A nanobody against an archaeal PIN domain protein

The target is a PIN domain-containing protein from a Candidatus Bathyarchaeota archaeon.

Target sequence: MNGKSVYLDTSSLLKRYLEEKGSQVVDKVYEESEKGNIKAVFSIWNVGEALGVLDRYRRRNLLSSEDFDTAVKGLISESMKMSRLGSMEILPISSTSLVESWLLVLKHQIYVADALQISSSKESQCTLFLGADSKLIQAAIKEKLNAVNIETEPQDAINLLNSV

Starting nanobody: QVQLQESGGGLVQAGGSLRLSCAASGSISNIKLMGWYRQAPGKEREFVATIVSVDITKYADSVKGRFTISRDNAKNTVYLQMNSLKPEDTAVYYCAVSRRSIVLSVSDLAYWGQGTQVTVSS

A model of the two together, with the target as the first chain:
Amino acid sequence: MNGKSVYLDTSSLLKRYLEEKGSQVVDKVYEESEKGNIKAVFSIWNVGEALGVLDRYRRRNLLSSEDFDTAVKGLISESMKMSRLGSMEILPISSTSLVESWLLVLKHQIYVADALQISSSKESQCTLFLGADSKLIQAAIKEKLNAVNIETEPQDAINLLNSV
Amino acid sequence: QVQLQESGGGLVQAGGSLRLSCAASGSISNIKLMGWYRQAPGKEREFVATIVSVDITKYADSVKGRFTISRDNAKNTVYLQMNSLKPEDTAVYYCAVSRRSIVLSVSDLAYWGQGTQVTVSS
Repeated sequence: MNGKSVYLDTSSLLKRYLEEKGSQVVDKVYEESEKGNIKAVFSIWNVGEALGVLDRYRRRNLLSSEDFDTAVKGLISESMKMSRLGSMEILPISSTSLVESWLLVLKHQIYVADALQISSSKESQCTLFLGADSKLIQAAIKEKLNAVNIETEPQDAINLLNSV
Repeated sequence: QVQLQESGGGLVQAGGSLRLSCAASGSISNIKLMGWYRQAPGKEREFVATIVSVDITKYADSVKGRFTISRDNAKNTVYLQMNSLKPEDTAVYYCAVSRRSIVLSVSDLAYWGQGTQVTVSS
């Protein structure tokens, strides 16, 4: 039986390194993962998207170059550390998940990157899916994932994290 | 849960000085950023100064050269030394903290003190 696995979408992942609405939920995920109570999960694709968002913030002067470097180093070094310790799983893009994501694009009329997050969560048998985009969350719910928007329902996410 | 207690506010004449303190207590550990923000009557809360670690500081342009932020990590306490005070510095000053070193907007901060009044008379 798999332990409790919690999928973080790109926007949730970034809330670990940027103070934003819902950051306290992501802190709880990382804290419980370090205790061994759950495993944090995301795709290698999410890393690329996160880097793109951080770079766009820097180019738009929302982040200084120093803050950009800090966030990028934090994302990479913490993810590698937690992965080595077994607290985190960074999923490769499998052929199975990729093909399923194509079907999800057609079924839900969502971008393939969003669909890939859903198919990756299903492949990894994640018990909770955390995000901040309503369309992604709705699609995930329709795919029978236990999905919560951490910006609008942060207490619901906390409650689910506590209930294992 | 974090409790923040500001102190050191009061009435001072223009050109004078005040030193604000804010002690953080409670269950939160690993506070990376501590900062000061202020809200004048009828205005939105605005950034004044932040400190990450012991020496990575940022200041609003309006206070550069006059205000100095510092911290004592053993006491989880942040200080704001305010020199050459002007009437336009009159505001409620709030302490805030974050477990992150990066805050994009004042509205994103979750942990705030109750505020201390600073009034600068001409």

Numbering runs sequentially along each chain, without an antibody scheme. The site comprises the target's Lys15 to Asp27 stretch, including a loop at Leu18 to Glu20, and a neighbouring surface from Tyr57 to Gly74. All structures and binding effects here are computed predictions, with no experiment behind them. Each step edits the parent sequence, the best binder so far.

Might changing arginine 100 to glutamine and serine 101 to leucine, both in CDR3, weaken the binder? Prediction: it strengthens it, and both edits are kept. Arg100 forms salt bridges with the target's Glu19 and Asp27 but sits near its positive Arg16. Gln100 gives up the bridges, avoids that likely repulsion and hydrogen-bonds to Asp27. Where Ser101 only grazes the target's Thr70, Leu101 rests against it and adds a backbone hydrogen bond with Tyr17. Either edit could be responsible.

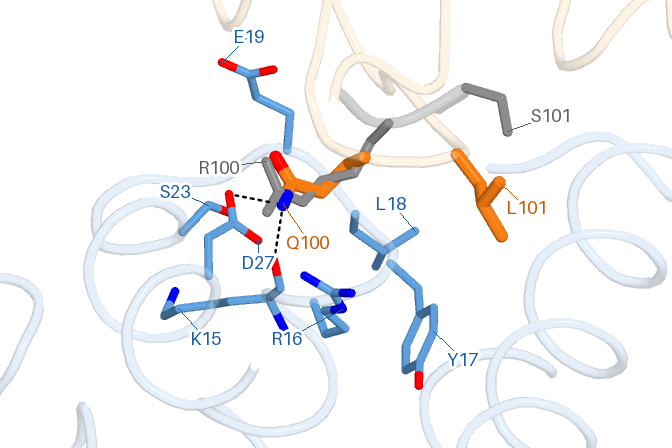
Arginine 100 to glutamine and serine 101 to leucine near the target's Arg16, Tyr17, Glu19 and Asp27, with old side chains gray, new ones orange and target residues blue. The close-ups each come from a single predicted structure, whose polar contacts are dashed; the discussion ignores those that don't recur across predictions.

Do serine 98 to histidine, arginine 99 to tyrosine and isoleucine 102 to asparagine, all in CDR3, reduce binding? Prediction: yes, sharply, so the parent stays. Ser98 hydrogen-bonds to the target's Glu19, Arg99 touches Asp27, and Ile102 lies against Leu18, Asp67 and Thr70. Polar asparagine may suit that partly greasy spot poorly, but the variant has no reliable placement to inspect.

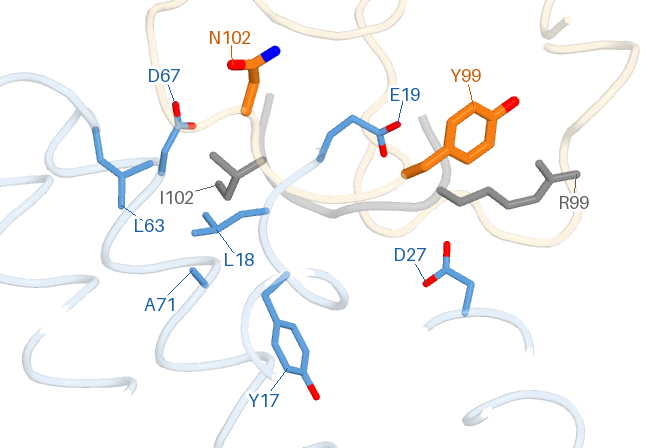
Isoleucine 102 to asparagine and arginine 99 to tyrosine, with the target's Leu18, Asp27 and Asp67.

How would you rate glutamine 100 to arginine with aspartate 108 to asparagine in CDR3: helpful, harmful or neutral? Prediction: harmful, and both are dropped. Asp108 only brushes the target's Glu19, whereas Gln100 is closely engaged. The new binding geometry is uncertain, though arginine may bring back the repulsion from the target's Arg16.

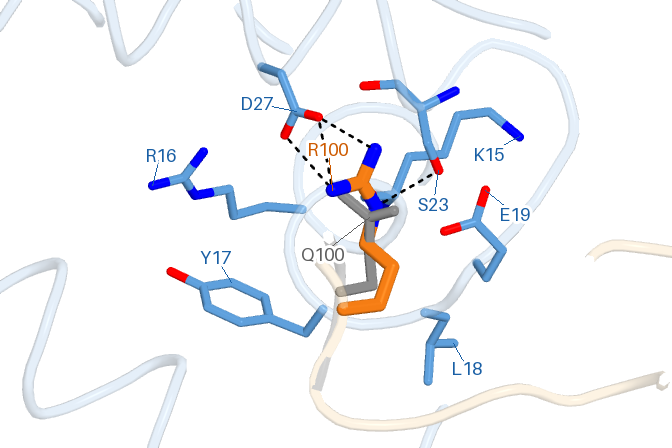
Glutamine 100 to arginine, with the target's Arg16, Glu19 and Asp27.

Would lysine 32 to leucine in CDR1 and leucine 104 to isoleucine in CDR3 make a weaker binder? Prediction: yes, much weaker, and the parent stands. Lys32 is near the target's Arg16, and Leu104 leans on Tyr57. Removing a like charge sounds attractive, yet no convincing complex emerges. Isoleucine's earlier branching may spoil the fit, or the lysine may matter in ways its contacts conceal.

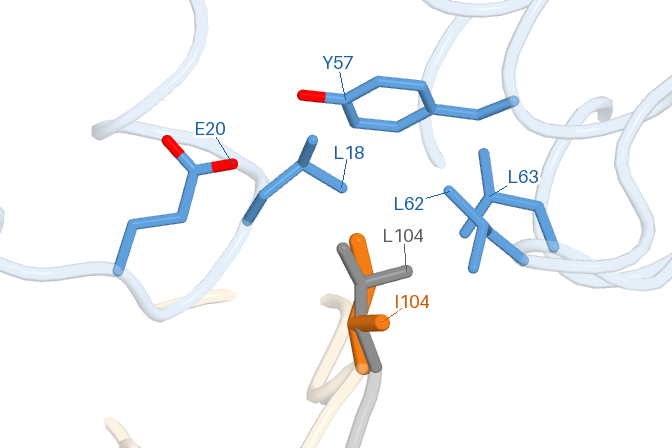
Leucine 104 to isoleucine, with the target's Tyr57, Leu62 and Leu63.

Do isoleucine 28 to threonine in CDR1 and isoleucine 102 to valine reduce binding? Prediction: no, they increase it, and both carry forward. Neither residue at 28 touches the target steadily. Val102 keeps the backbone hydrogen bonds with the target's Tyr17 and Glu19 and the packing against Leu18, Asp67 and Thr70, while adding Ala71. The smaller side chain may settle in better, though its effect is not isolated.

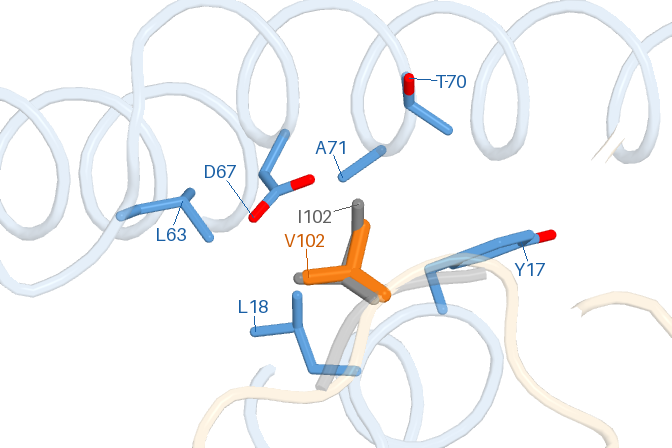
Isoleucine 102 to valine, with the target's Leu18, Asp67, Thr70 and Ala71.

Are lysine 58 to histidine in CDR2 and glutamine 100 to tyrosine helpful, harmful or neutral? Prediction: very harmful, so neither is retained. The variant finds no dependable position on the target. Mostly uncharged histidine would probably lose Lys58's salt bridge with the target's Asp67, and tyrosine may be too bulky for glutamine's place along Arg16 to Glu19.

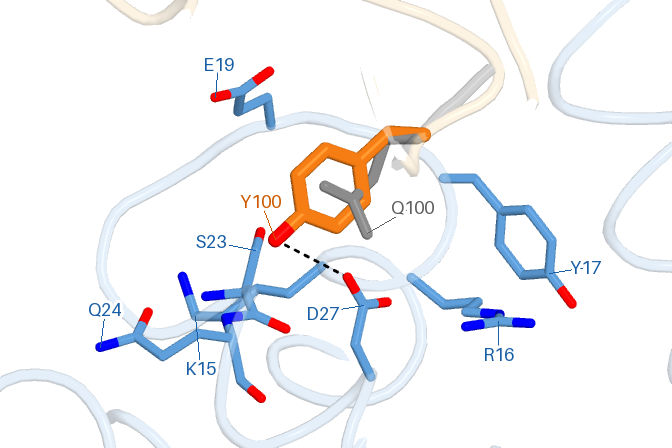
Glutamine 100 to tyrosine, with the target's Arg16, Tyr17, Glu19 and Asp27.

Might aspartate 108 to asparagine, on its own, weaken the binder? Prediction: it is about equivalent, and the parent is unchanged. Both residues touch the target's Glu19, and asparagine adds a hydrogen bond to its backbone without evident benefit. This suggests that arginine caused the earlier loss when the two edits were paired, although the parent has since changed.

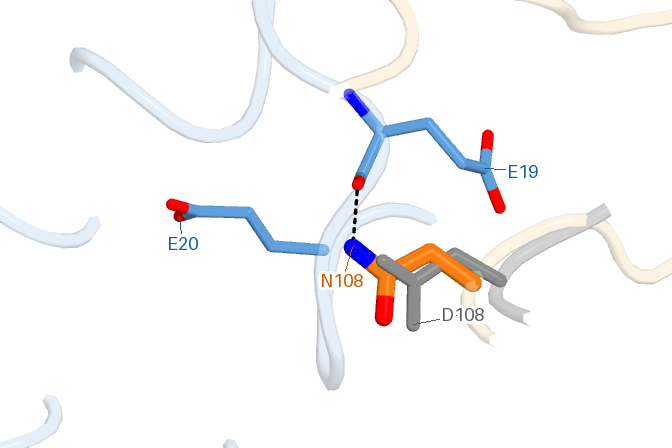
Aspartate 108 to asparagine, with the target's Glu19 and Glu20.

Do glutamine 100 to glutamate and aspartate 108 to glycine reduce binding? Prediction: yes, greatly, and both are discarded. No trustworthy arrangement is found. Glutamate cannot donate a hydrogen bond to the target's Asp27 as glutamine can, and would put negative charge near both Asp27 and Glu19. Glycine also removes the side chain touching Glu19 and may loosen CDR3.

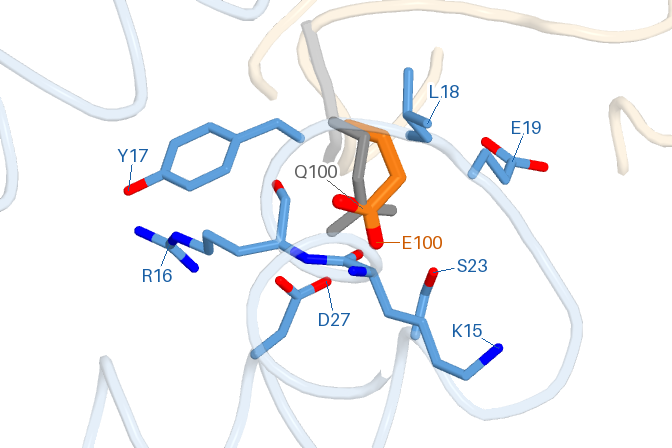
Glutamine 100 to glutamate, with the target's Arg16, Glu19 and Asp27.

Does serine 98 to isoleucine help, hurt or leave binding alone? Prediction: it hurts badly, so serine stays. Its hydroxyl hydrogen-bonds to the target's Glu19, which isoleucine's larger, nonpolar side chain cannot do. The variant's placement is unresolved, but this single edit points to a need for something small and polar.

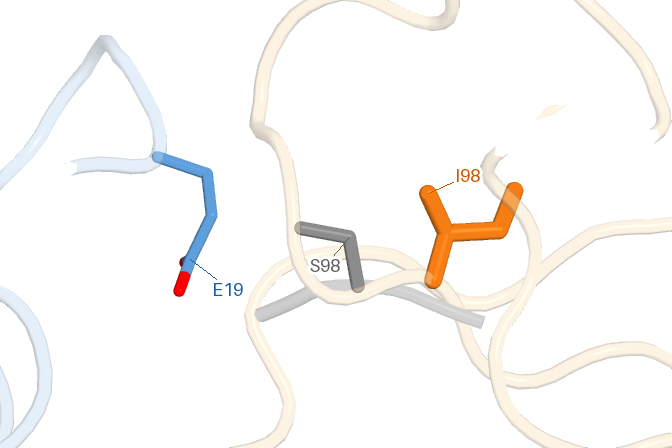
Serine 98 to isoleucine, with the target's Glu19.

Could arginine 99 to glutamine and leucine 101 to proline give a weaker binder? Prediction: yes, weaker, and the parent remains. Both residues at 99 make only glancing contact. Pro101 touches the target's Tyr17 and Thr70 but loses the backbone hydrogen bond with Tyr17. Proline has no backbone NH and restricts the loop's shape, which plausibly contributes.

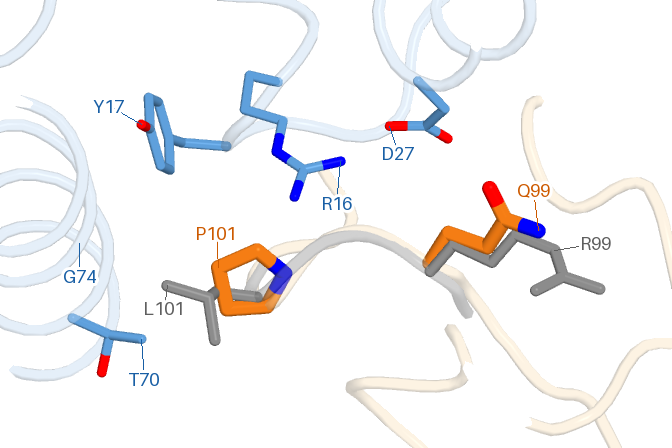
Leucine 101 to proline and arginine 99 to glutamine, with the target's Tyr17, Asp27 and Thr70.

Do leucine 101 to alanine and alanine 110 to leucine, later in CDR3, reduce binding? Prediction: yes, severely, and neither is kept. Alanine would offer the target's Thr70 less surface than Leu101 does, while leucine adds bulk where Ala110 just skims Glu19. Without a credible complex, both explanations are tentative.

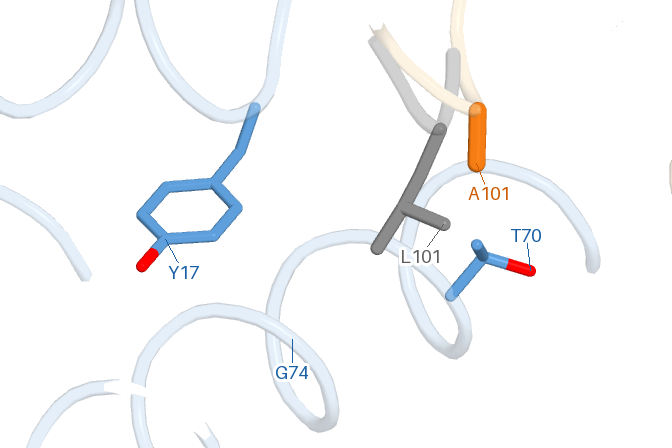
Leucine 101 to alanine, with the target's Tyr17, Thr70 and Gly74.

How do you rate isoleucine 56 to serine in CDR2, arginine 99 to lysine and leucine 104 to histidine? Prediction: strongly harmful, so the parent holds. Ile56 and Arg99 hardly reach the target, whereas Leu104 nestles against its Leu18, Glu20 and Leu63. Polar histidine among those leucines is a reasonable suspect, but the variant cannot be placed with assurance.

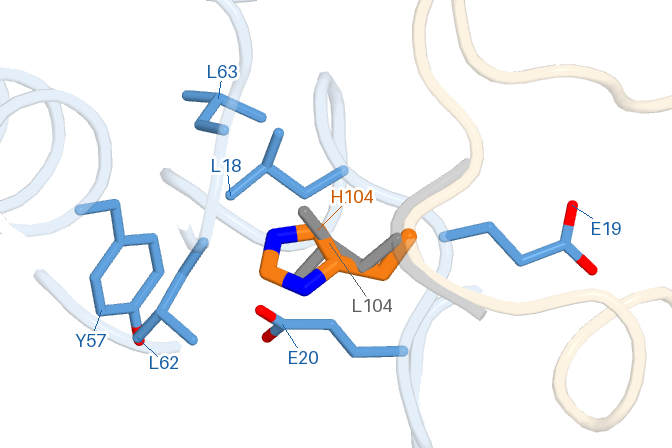
Leucine 104 to histidine, with the target's Leu18, Glu20 and Leu63.

Might alanine 110 to proline weaken the binder? Prediction: it makes it stronger, and proline joins the parent. A faint touch on the target's Glu19 becomes steady packing, even as the binder's Leu104 loses Leu18 and its Asp108 eases off Glu19. The ring may both supply surface and stiffen the base of CDR3.

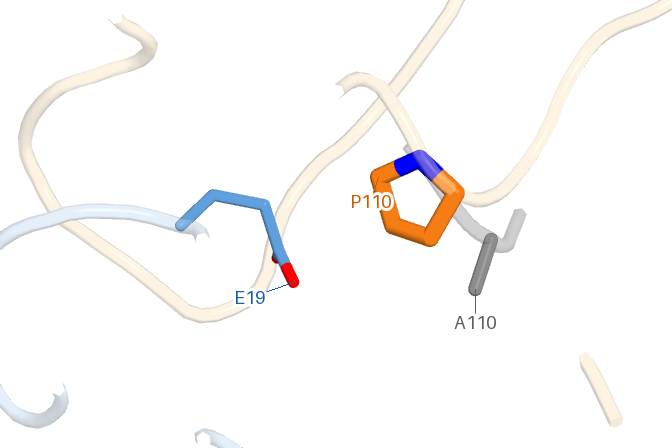
Alanine 110 to proline, with the target's Glu19.

Do arginine 99 to serine and proline 110 to aspartate reduce binding? Prediction: yes, by a lot, and both are rejected. No bound position is well supported. The edits remove a positive charge on the fringe of the target's Glu19 and Asp27 and replace the ring against Glu19 with a negative charge, so repulsion is a likely cause.

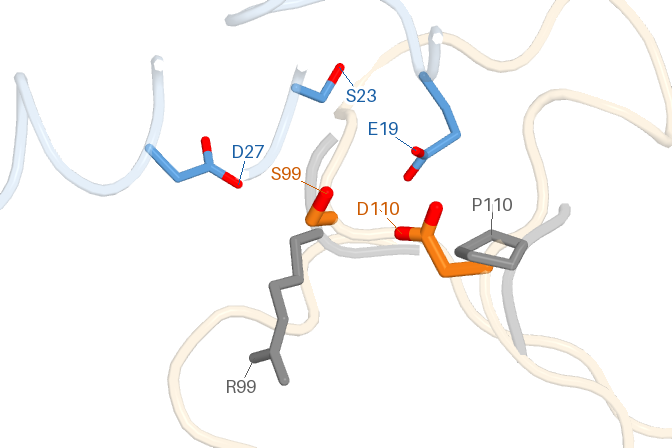
Arginine 99 to serine and proline 110 to aspartate, laid onto the earlier design's pose, with the target's Glu19, Ser23 and Asp27.

Do leucine 101 to valine and aspartate 108 to threonine help, hurt or make no difference? Prediction: they hurt, and the parent is retained. Val101 keeps the target's Thr70 and adds Tyr17, while Thr108 hydrogen-bonds to the backbone of Glu19 and touches Glu20. The binder's Val102 loses Thr70, but the contacts, mostly gains, do not clearly explain the decline.

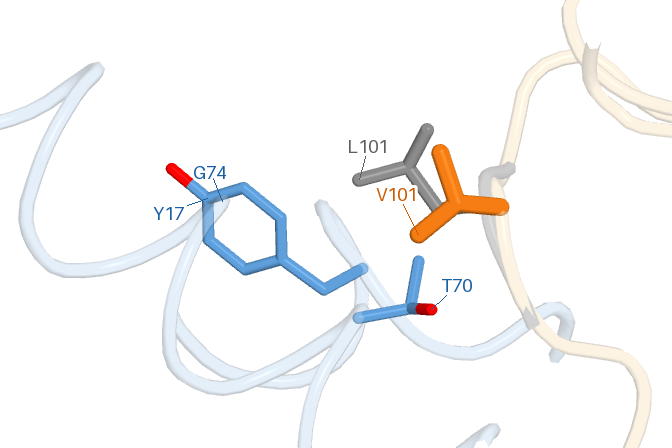
Leucine 101 to valine, with the target's Tyr17, Thr70 and Gly74.

Would valine 54 to lysine in CDR2, with serine 105 to lysine and leucine 109 to phenylalanine in CDR3, weaken the binder? Prediction: no, it is stronger, and all three are adopted. None of these positions contacts the target steadily, before or after. Elsewhere, the binder's Lys58 gains the target's Glu66 and its Val103 regains Glu19. Altered loop shape or extra positive charge near an acidic site could be at work.

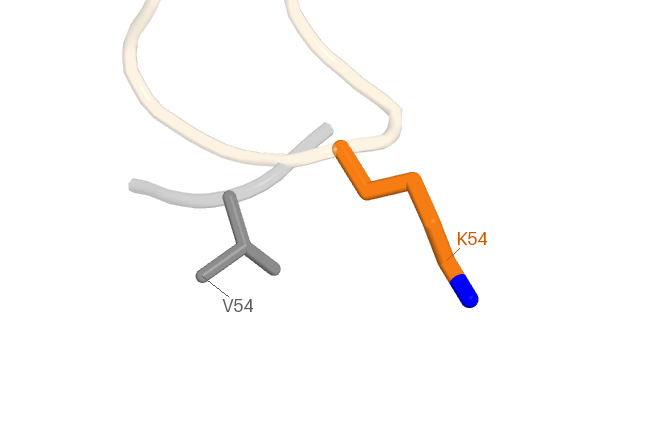
Valine 54 to lysine, with the old binder laid onto the new pose and no target residue close enough to draw.

Do lysine 32 to serine, leucine 101 to isoleucine and leucine 104 to phenylalanine reduce binding? Prediction: yes, heavily, so the parent stays. Ser32 removes the like charge near the target's Arg16, Ile101 adds packing on Tyr17, and Phe104 spreads beyond Tyr57 and Leu63 to Leu18, Glu20 and Leu62. The binder's Lys58 loses its packing on Asp67, but these otherwise promising contacts leave so large a drop unexplained.

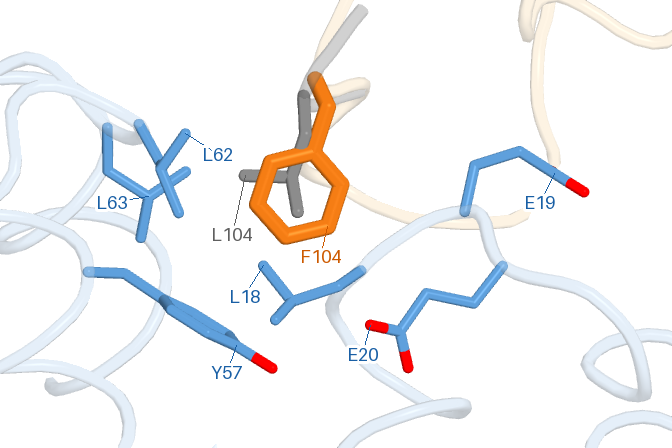
Leucine 104 to phenylalanine, with the target's Leu18, Tyr57, Leu62 and Leu63.

The best design overall is the parent formed when Lys54, Lys105 and Phe109 come in. It is predicted to bind far better than the start, with a confidently modelled interface.

Final sequence: QVQLQESGGGLVQAGGSLRLSCAASGSTSNIKLMGWYRQAPGKEREFVATIVSKDITKYADSVKGRFTISRDNAKNTVYLQMNSLKPEDTAVYYCAVSRQLVVLKVSDFPYWGQGTQVTVSS

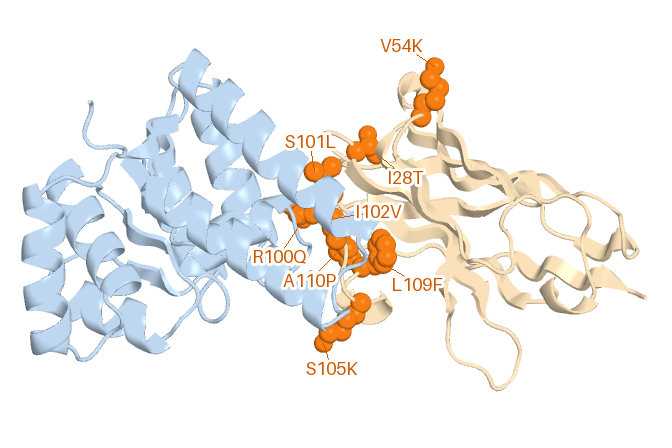
The final complex, with the target pale blue, the binder pale orange and side chains that differ from the start as orange spheres.

What, then, does this target want? The predictions favor a CDR3 whose backbone at 101 and 102 hydrogen-bonds with the target's Tyr17 and Glu19. They favor small, polar Ser98 and compact Pro110 against the target's Glu19, and neutral Gln100 between its Arg16 and Asp27. Moderate aliphatic side chains supply the packing: Leu101 on the target's Thr70, Val102 on Leu18, and Leu104 on Tyr57 and Leu63. In CDR2, Lys58 provides a positive partner for the target's Asp67.

The predictions disfavor isoleucine at binder position 98. With less certainty, since these edits come in groups, they also disfavor charge or an aromatic ring at 100, negative charge at 110, and replacing Lys32, Arg99 or the leucines at 101 and 104. Extra contacts alone do not ensure better predicted binding.